Nanobody mutations at the surface of a bacterial response regulatory domain

The nanobody covered a patch of a bacterial response regulatory domain-containing protein made up of the start and exposed side of a helix, the neighbouring loops, and a cluster of aspartates.

Target sequence: MSQKILVVDDCRLTREITRDMLDEAGFEVVTAECALSANPLIEASPPPDLILMDVVLPDVSGDRKARRMKSREVSRTIPVVLISTKPRDELRRLARQSGADGFLQKPLSRSLLLEEINRLLSS

Starting nanobody: EVQLVESGGGLVQPGRSLTLSCAASGFTASEVPMGWYRQAPGKQRELVAAIFDDVRVYADSVKGRFTISRDNAKNSIYLQMNSLRPEDTALYYCAAYFQVERKIYWGQGTQVTVSS

Predicted structure:
Amino acid sequence: MSQKILVVDDCRLTREITRDMLDEAGFEVVTAECALSANPLIEASPPPDLILMDVVLPDVSGDRKARRMKSREVSRTIPVVLISTKPRDELRRLARQSGADGFLQKPLSRSLLLEEINRLLSS
Amino acid sequence: EVQLVESGGGLVQPGRSLTLSCAASGFTASEVPMGWYRQAPGKQRELVAAIFDDVRVYADSVKGRFTISRDNAKNSIYLQMNSLRPEDTALYYCAAYFQVERKIYWGQGTQVTVSS
Repeated sequence: MSQKILVVDDCRLTREITRDMLDEAGFEVVTAECALSANPLIEASPPPDLILMDVVLPDVSGDRKARRMKSREVSRTIPVVLISTKPRDELRRLARQSGADGFLQKPLSRSLLLEEINRLLSS
Repeated sequence: EVQLVESGGGLVQPGRSLTLSCAASGFTASEVPMGWYRQAPGKQRELVAAIFDDVRVYADSVKGRFTISRDNAKNSIYLQMNSLRPEDTALYYCAAYFQVERKIYWGQGTQVTVSS
């Protein structure tokens, strides 16, 4: 049974590129275009095993969404990785402040993406 | 100034091939996600193929027939379209996604018409 990754990104190009990286690695991928449309996927049965969350989303920023998820019992335990073009030190601070479990700087490489996901799923 | 200039469209018979080119200027093509979209009359614009880093993705309807590529020396991407069908008839657009701006830049499009 493959592990399920939710990708939240408002751009079709980047969503499909990220999906391909994850599909090739054997993950089941579901996608959302914004924080609001991610909600039914986060609350699904079974929920995602990990979420890749873009910080810049059209409705609610990904770091604020992650903070809300970590405050709720239904979603608190789902690992969240924040994705952004922001400088690495700033992104680290955003992850700490939101309670996110990791972060990756854009542009994403296949190797760094899979390394971070595998780190979080192996705990 | 970001510009995308498509070329290579035309009228072809079913089963033939075309190569579309997109010359990018104002940015480095390898540094952003790029792709090809198409829009048939009366339909919504749809993603055909995308490229970034070592990743290439395709719409199900074109898998095995179309190949996307990038030439970094020419700062260009290409779409090799083989085994063309009447259903591939559309205006084809080059696209580049600038994640910081959260903006897709579009070319003006090149028409591909497949008819017997």

All structures and effects on binding came from computational prediction and are plausible estimates, not measurements. Residues are numbered sequentially along each chain, not by an antibody scheme.

At the start, the binder's CDR2 lay against target I17, D20, M21 and P107, its framework met target R12, L13 and E16, and its CDR3 reached the loops around target D10, T85 and K106. Each mutant was built on the running best and compared with it. Mutations always refer to the binder.

P33L/A50M/V57K/Y97F was a poorer predicted binder than the starting design and was dropped. The original residues had lined the target helix: binder P33 on T14, A50 on L13 and I17, V57 on E16 and D20, and Y97 on C11 and T14. The mutant could not be placed reliably. Larger side chains may have crowded the helix, but no single mutation could be blamed.

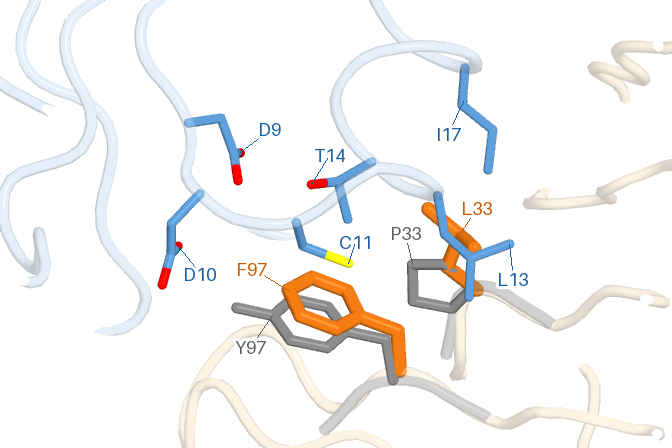
Y97F and P33L laid onto the earlier pose near target C11, L13, T14 and I17, with old side chains gray, new ones orange and target residues blue. The close-ups each come from a single predicted structure, whose polar contacts are dashed; some don't hold up in repeat predictions, and the text doesn't count them.

Y97E gave a far better predicted binder and became the running best. In CDR3, tyrosine had simply rested against target C11 and T14. Glutamate lay against target C11 and L13 and hydrogen-bonded to the backbone of R12, L13 and T14, as well as to the T14 side chain. The first turn of a helix has unpaired backbone NH groups and a partial positive charge, so the carboxylate probably served as a cap. Binder Q99 also gained a hydrogen bond to target T14, while binder P33 and V57 lost contact with T14 and E16, respectively.

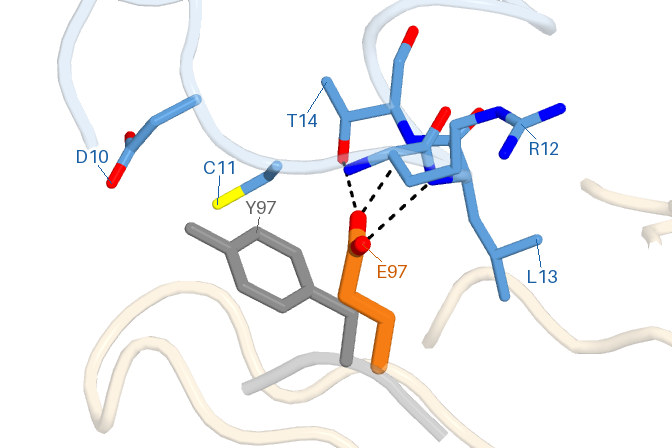
Y97E with target D10, C11, R12, L13 and T14.

D53L made a poorer predicted binder and was not kept. This CDR2 aspartate had no stable partner on the target, and leucine only grazed target L108. The contacts did not explain the decline.

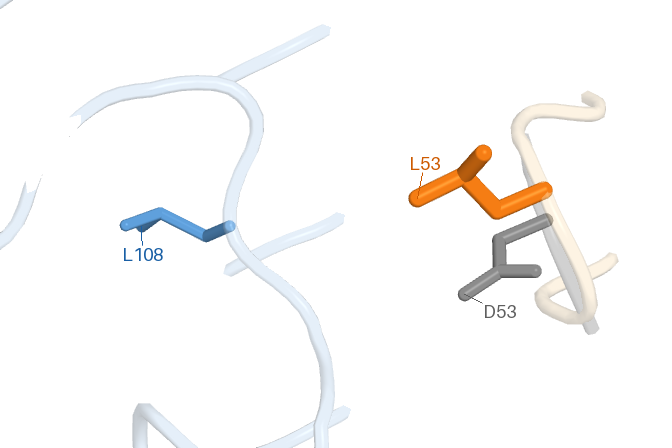
D53L with target L108.

F52L/V55T/E97L/R102E was a far poorer predicted binder, with no dependable pose. Binder F52 had covered target I17 and P107, and binder V55 had met I17, D20 and M21. Leucine at 97 could not cap the helix, and glutamate at 102 put a negative charge where arginine had formed salt bridges with target D10 and D54. Any of these changes could have contributed.

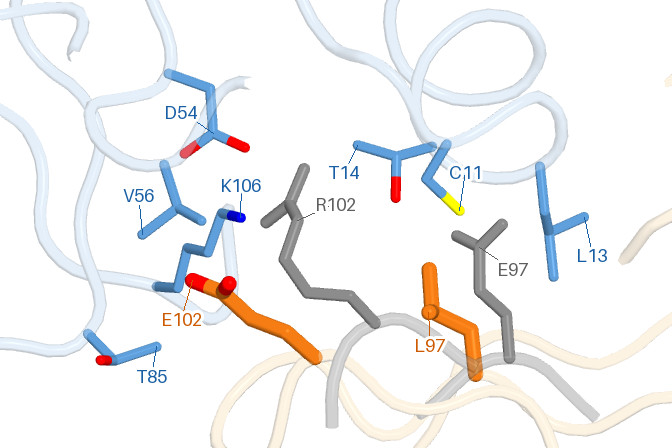
E97L and R102E with target C11, L13, T14, D54 and V56.

F52L alone also produced a far poorer predicted binder. The aromatic ring had rested on target I17 and P107, and without it the complex had no clear arrangement. In this background, the smaller leucine may have left CDR2 with too little hydrophobic contact.

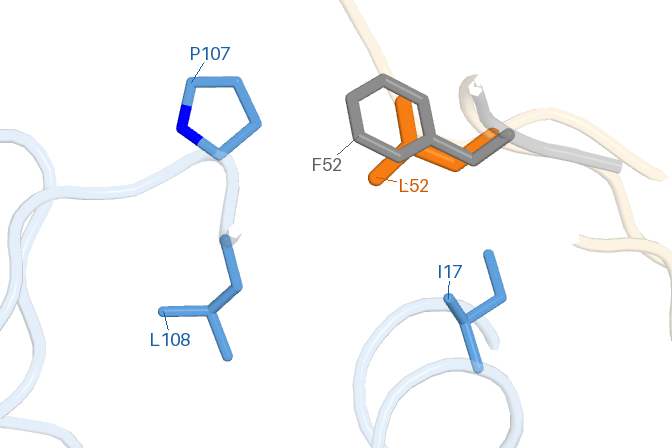
F52L with target I17, P107 and L108.

With A50T/F52I/D54N/R102Y, the nanobody was a far poorer predicted binder, and its position became uncertain. Binder A50 had only brushed the helix, but the mutant also lost the ring at 52 and the charges that paired binder D54 with target R110 and binder R102 with target D10 and D54. Their separate costs were unresolved.

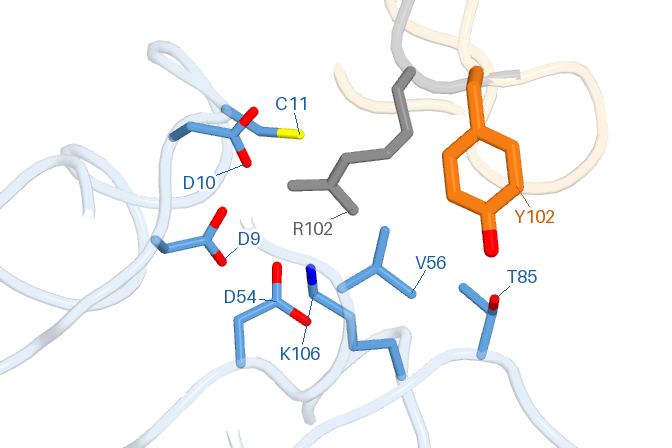
R102Y laid onto the earlier pose near target D9, D10, D54 and V56.

P33F/M34Y/F52W/R102K came out as a far poorer predicted binder and lacked a trustworthy pose. Binder P33 had sat against target L13 and I17, with binder M34 at the edge of L13 and F52 on I17 and P107. Enlarging all three may have overfilled the space along the helix. R102K preserved the positive charge, and its own effect was unknown.

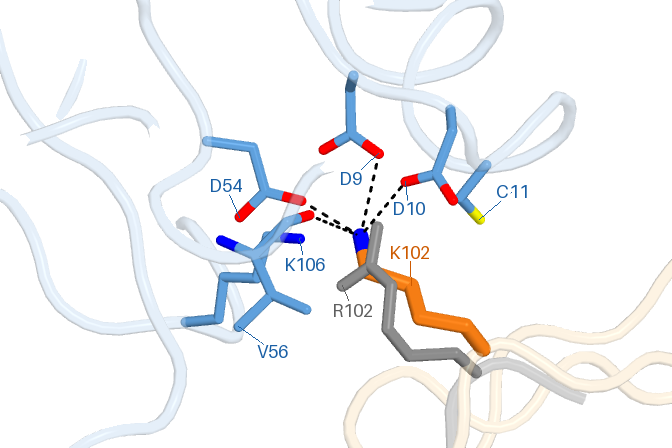
R102K with target D9, D10, C11, D54, V56 and K106.

F52L/I104K was a far poorer predicted binder, leaving Y97E as the running best. Binder I104 had made no lasting contact with the target. As with F52L alone, no reliable complex emerged, so the added lysine apparently did not make up for losing the ring over target I17 and P107.

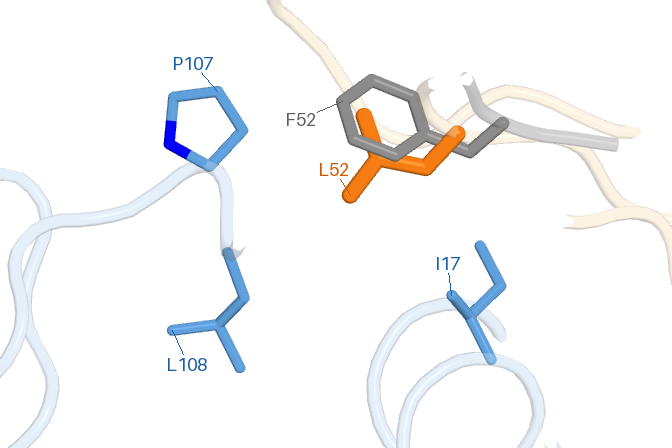
F52L in the double mutant, with target I17, P107 and L108.

E31D/D53L/Q99L/R102K yielded a better predicted binder, and all four mutations were carried forward. Binder K102 kept arginine's salt bridges to target D10 and D54 and its hydrogen bond to the target V56 backbone, adding a salt bridge to D9 and contact with C11. Its compact charged tip may fit the acidic cluster well, although the like-charged target K106 remained close. Q99L traded a hydrogen bond to target T14 for nonpolar contact with P107. Binder L53 skimmed target L108, and position 31 stayed off the interface. D53L had been unfavorable alone and R102K had appeared in a far poorer mutant, so the gain could be assigned only to the combination.

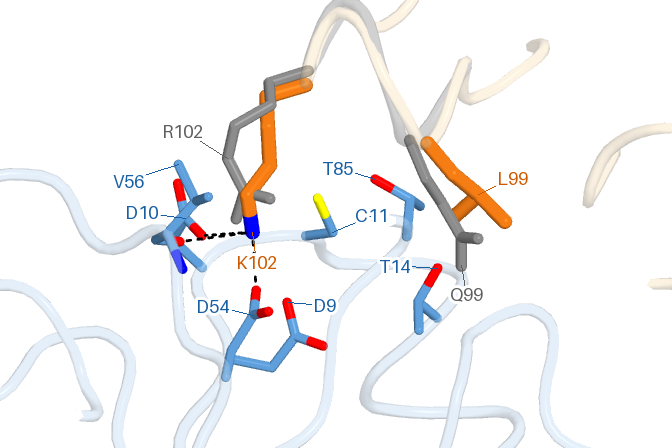
R102K and Q99L with target D9, D10, T14, D54 and V56.

V57M/V100N was a far poorer predicted binder and was set aside. Binder V57 had fitted against target I17 and D20, whereas methionine hardly reached E16. Asparagine at 100 replaced packing against target T85 with a hydrogen bond. Binder P33 also lost target I17, and binder D54 lost its salt bridge to R110. The new bond apparently did not offset a looser fit along the helix.

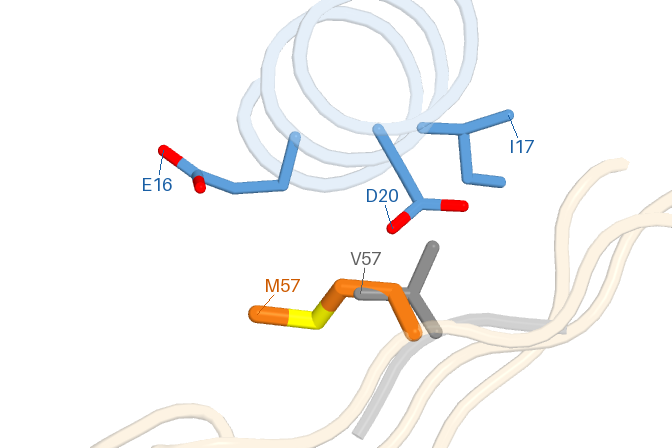
V57M with target E16, I17 and D20.

S30I/V32T/F52L/V100R was a comparable predicted binder, so the running best stood. CDR1 positions 30 and 32 stayed clear of the target, and arginine at 100 touched target T85 less than valine had. Binder L99 gained target K106, while the binder-to-target pairs P33–I17, D54–R110 and V55–D20 were lost. This time L52 held target I17 and P107, suggesting that its effect depended on the surrounding sequence.

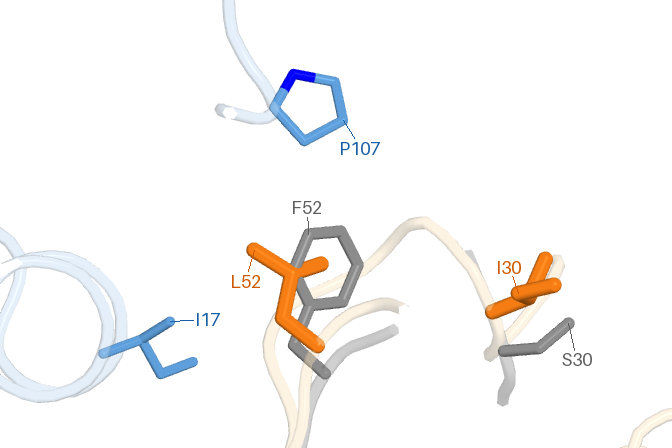
F52L and S30I with target I17 and P107.

A29V/R56T/F98L/V100A proved a better predicted binder and became the running best. Binder positions 29 and 98 had no persistent target contact before or after, position 56 stayed at the fringe of target D20, and alanine at 100 gave up most of the contact with T85. Binder L47 gained target R12, while binder P33 lost I17. These small shifts offered no clear explanation, though the loops may have settled differently.

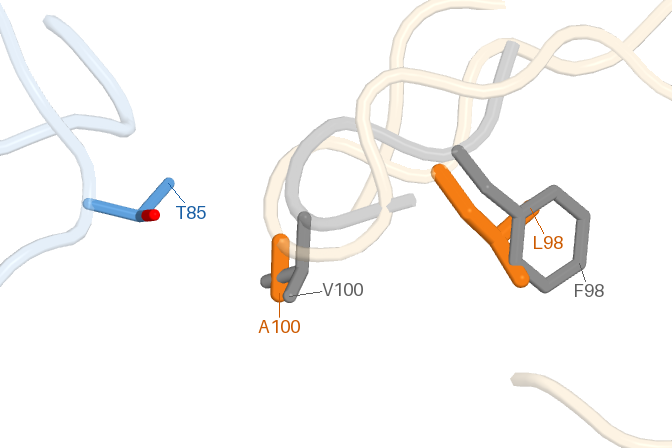
V100A and F98L with target T85.

V29A/F52L/L53D/A100R gave a poorer predicted binder and was discarded. Binder L52 retained target I17 and P107, and R100 leaned on target T85. Aspartate at 53 lost leucine's light contacts with target M21, L108 and S109. Binder A50 gained target I17, but framework L47 lost R12 and L13. A charge at 53 may have suited this partly nonpolar edge less well in this background, though it was not tested alone here.

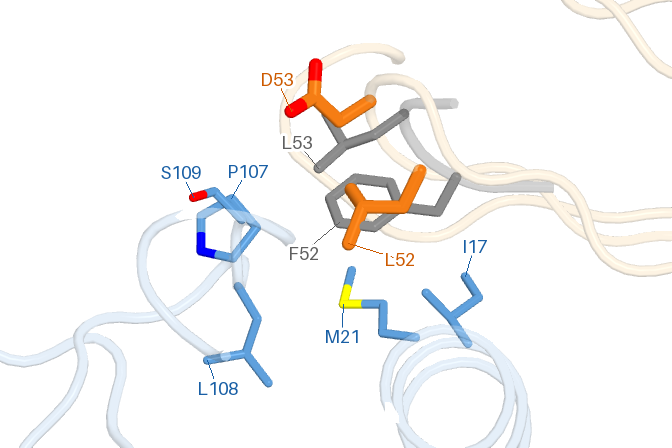
F52L and L53D with target I17, M21, P107, L108 and S109.

E97M turned the running best into a far poorer predicted binder that could not be positioned with confidence. Methionine has a similar reach to glutamate but cannot reproduce its hydrogen bonds to target R12, L13 and T14. This single change suggested that filling the space was not enough.

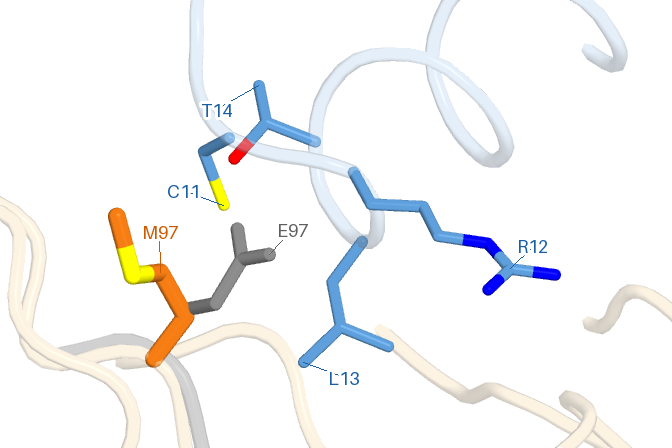
E97M with target C11, R12, L13 and T14.

I51L/D54T/E97D/L99T was a far poorer predicted binder, again without a credible pose. Aspartate kept the charge at 97 but may have been too short to cap the helix. That remained uncertain, because the mutant also removed the partner of target R110, replaced the leucine on target P107, and altered binder I51 at the edge of I17.

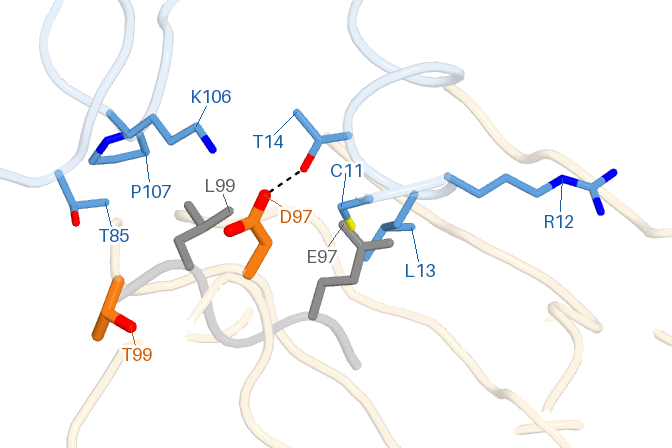
E97D and L99T with target R12, L13, T14, K106 and P107.

V32T/F52L made a better predicted binder and was adopted as the running best. Position 32 remained off the target, and L52 kept target I17 and P107. Binder A50 gained target I17, L53 gained P107, and framework R45 formed a backbone hydrogen bond with target R12. Binder L47 lost R12 and L13, and binder D54 lost its salt bridge to R110. With leucines now at 53 and 99, the smaller residue at 52 may have let its neighbours share the hydrophobic patch, although a contribution from V32T could not be excluded.

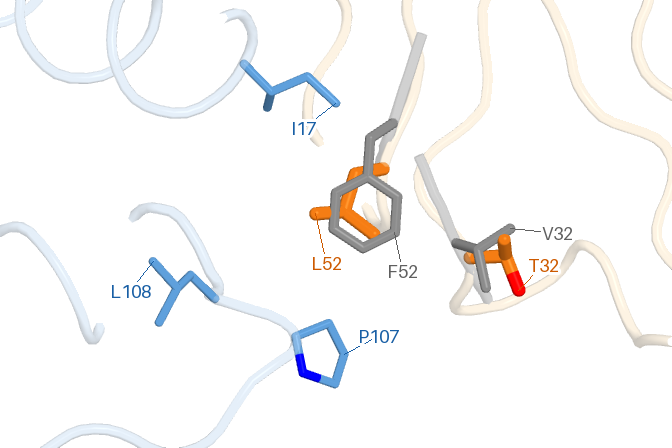
F52L and V32T with target I17, P107 and L108.

E97F was a far poorer predicted binder and was rejected. Phenylalanine rested on target C11 and T14, as the original tyrosine had, and the capping hydrogen bonds vanished. The binder-to-target pairs Y37–L13, R45–R12 and K102–C11 went too, and new P33–T14 and V55–I17 contacts did not compensate.

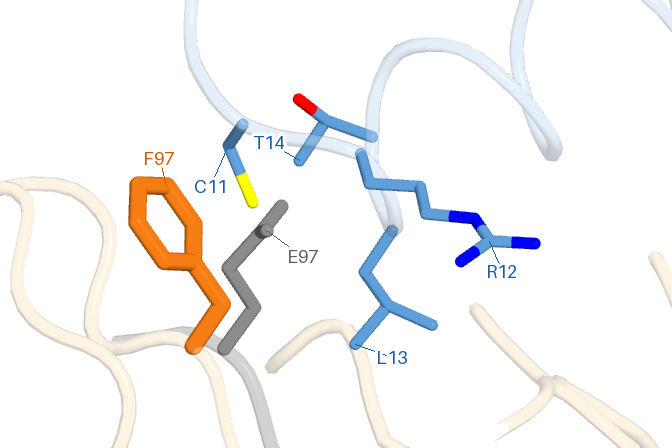
E97F with target C11, R12, L13 and T14.

The best design overall carried A29V/E31D/V32T/F52L/D53L/R56T/Y97E/F98L/Q99L/V100A/R102K. It was a far better predicted binder than the start, with a confidently modelled interface.

Final nanobody: EVQLVESGGGLVQPGRSLTLSCAASGFTVSDTPMGWYRQAPGKQRELVAAILLDVTVYADSVKGRFTISRDNAKNSIYLQMNSLRPEDTALYYCAAELLAEKKIYWGQGTQVTVSS

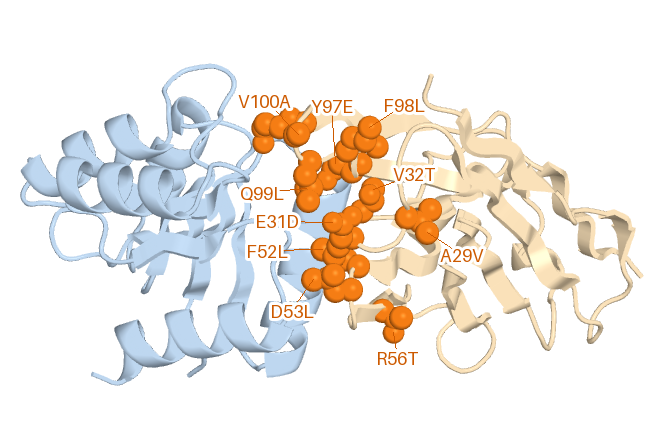
The whole final complex, with the target pale blue, the binder pale orange and side chains that differ from the start as orange spheres.

The predictions most clearly favored glutamate at binder position 97, capping the target helix at R12, L13 and T14. Tyrosine, methionine and phenylalanine were each far poorer there in single comparisons. The favored designs also kept a positive charge at 102, finally a lysine against target D9, D10 and D54, although that position was never changed alone.

Along the target helix and around P107, the predictions favored modest nonpolar side chains: binder P33, A50, V55 and V57, with leucines at 52, 53 and 99, supported by framework Y37, R45 and L47. Leucines at 52 and 53 were each unfavorable alone in an earlier background and were retained only in combinations. The salt bridge to target R110 was dispensable. The main thing to avoid was losing the helix cap, followed, on the weaker evidence of grouped mutations, by removing the positive charge at 102 or adding bulk at 33, 50 and 57.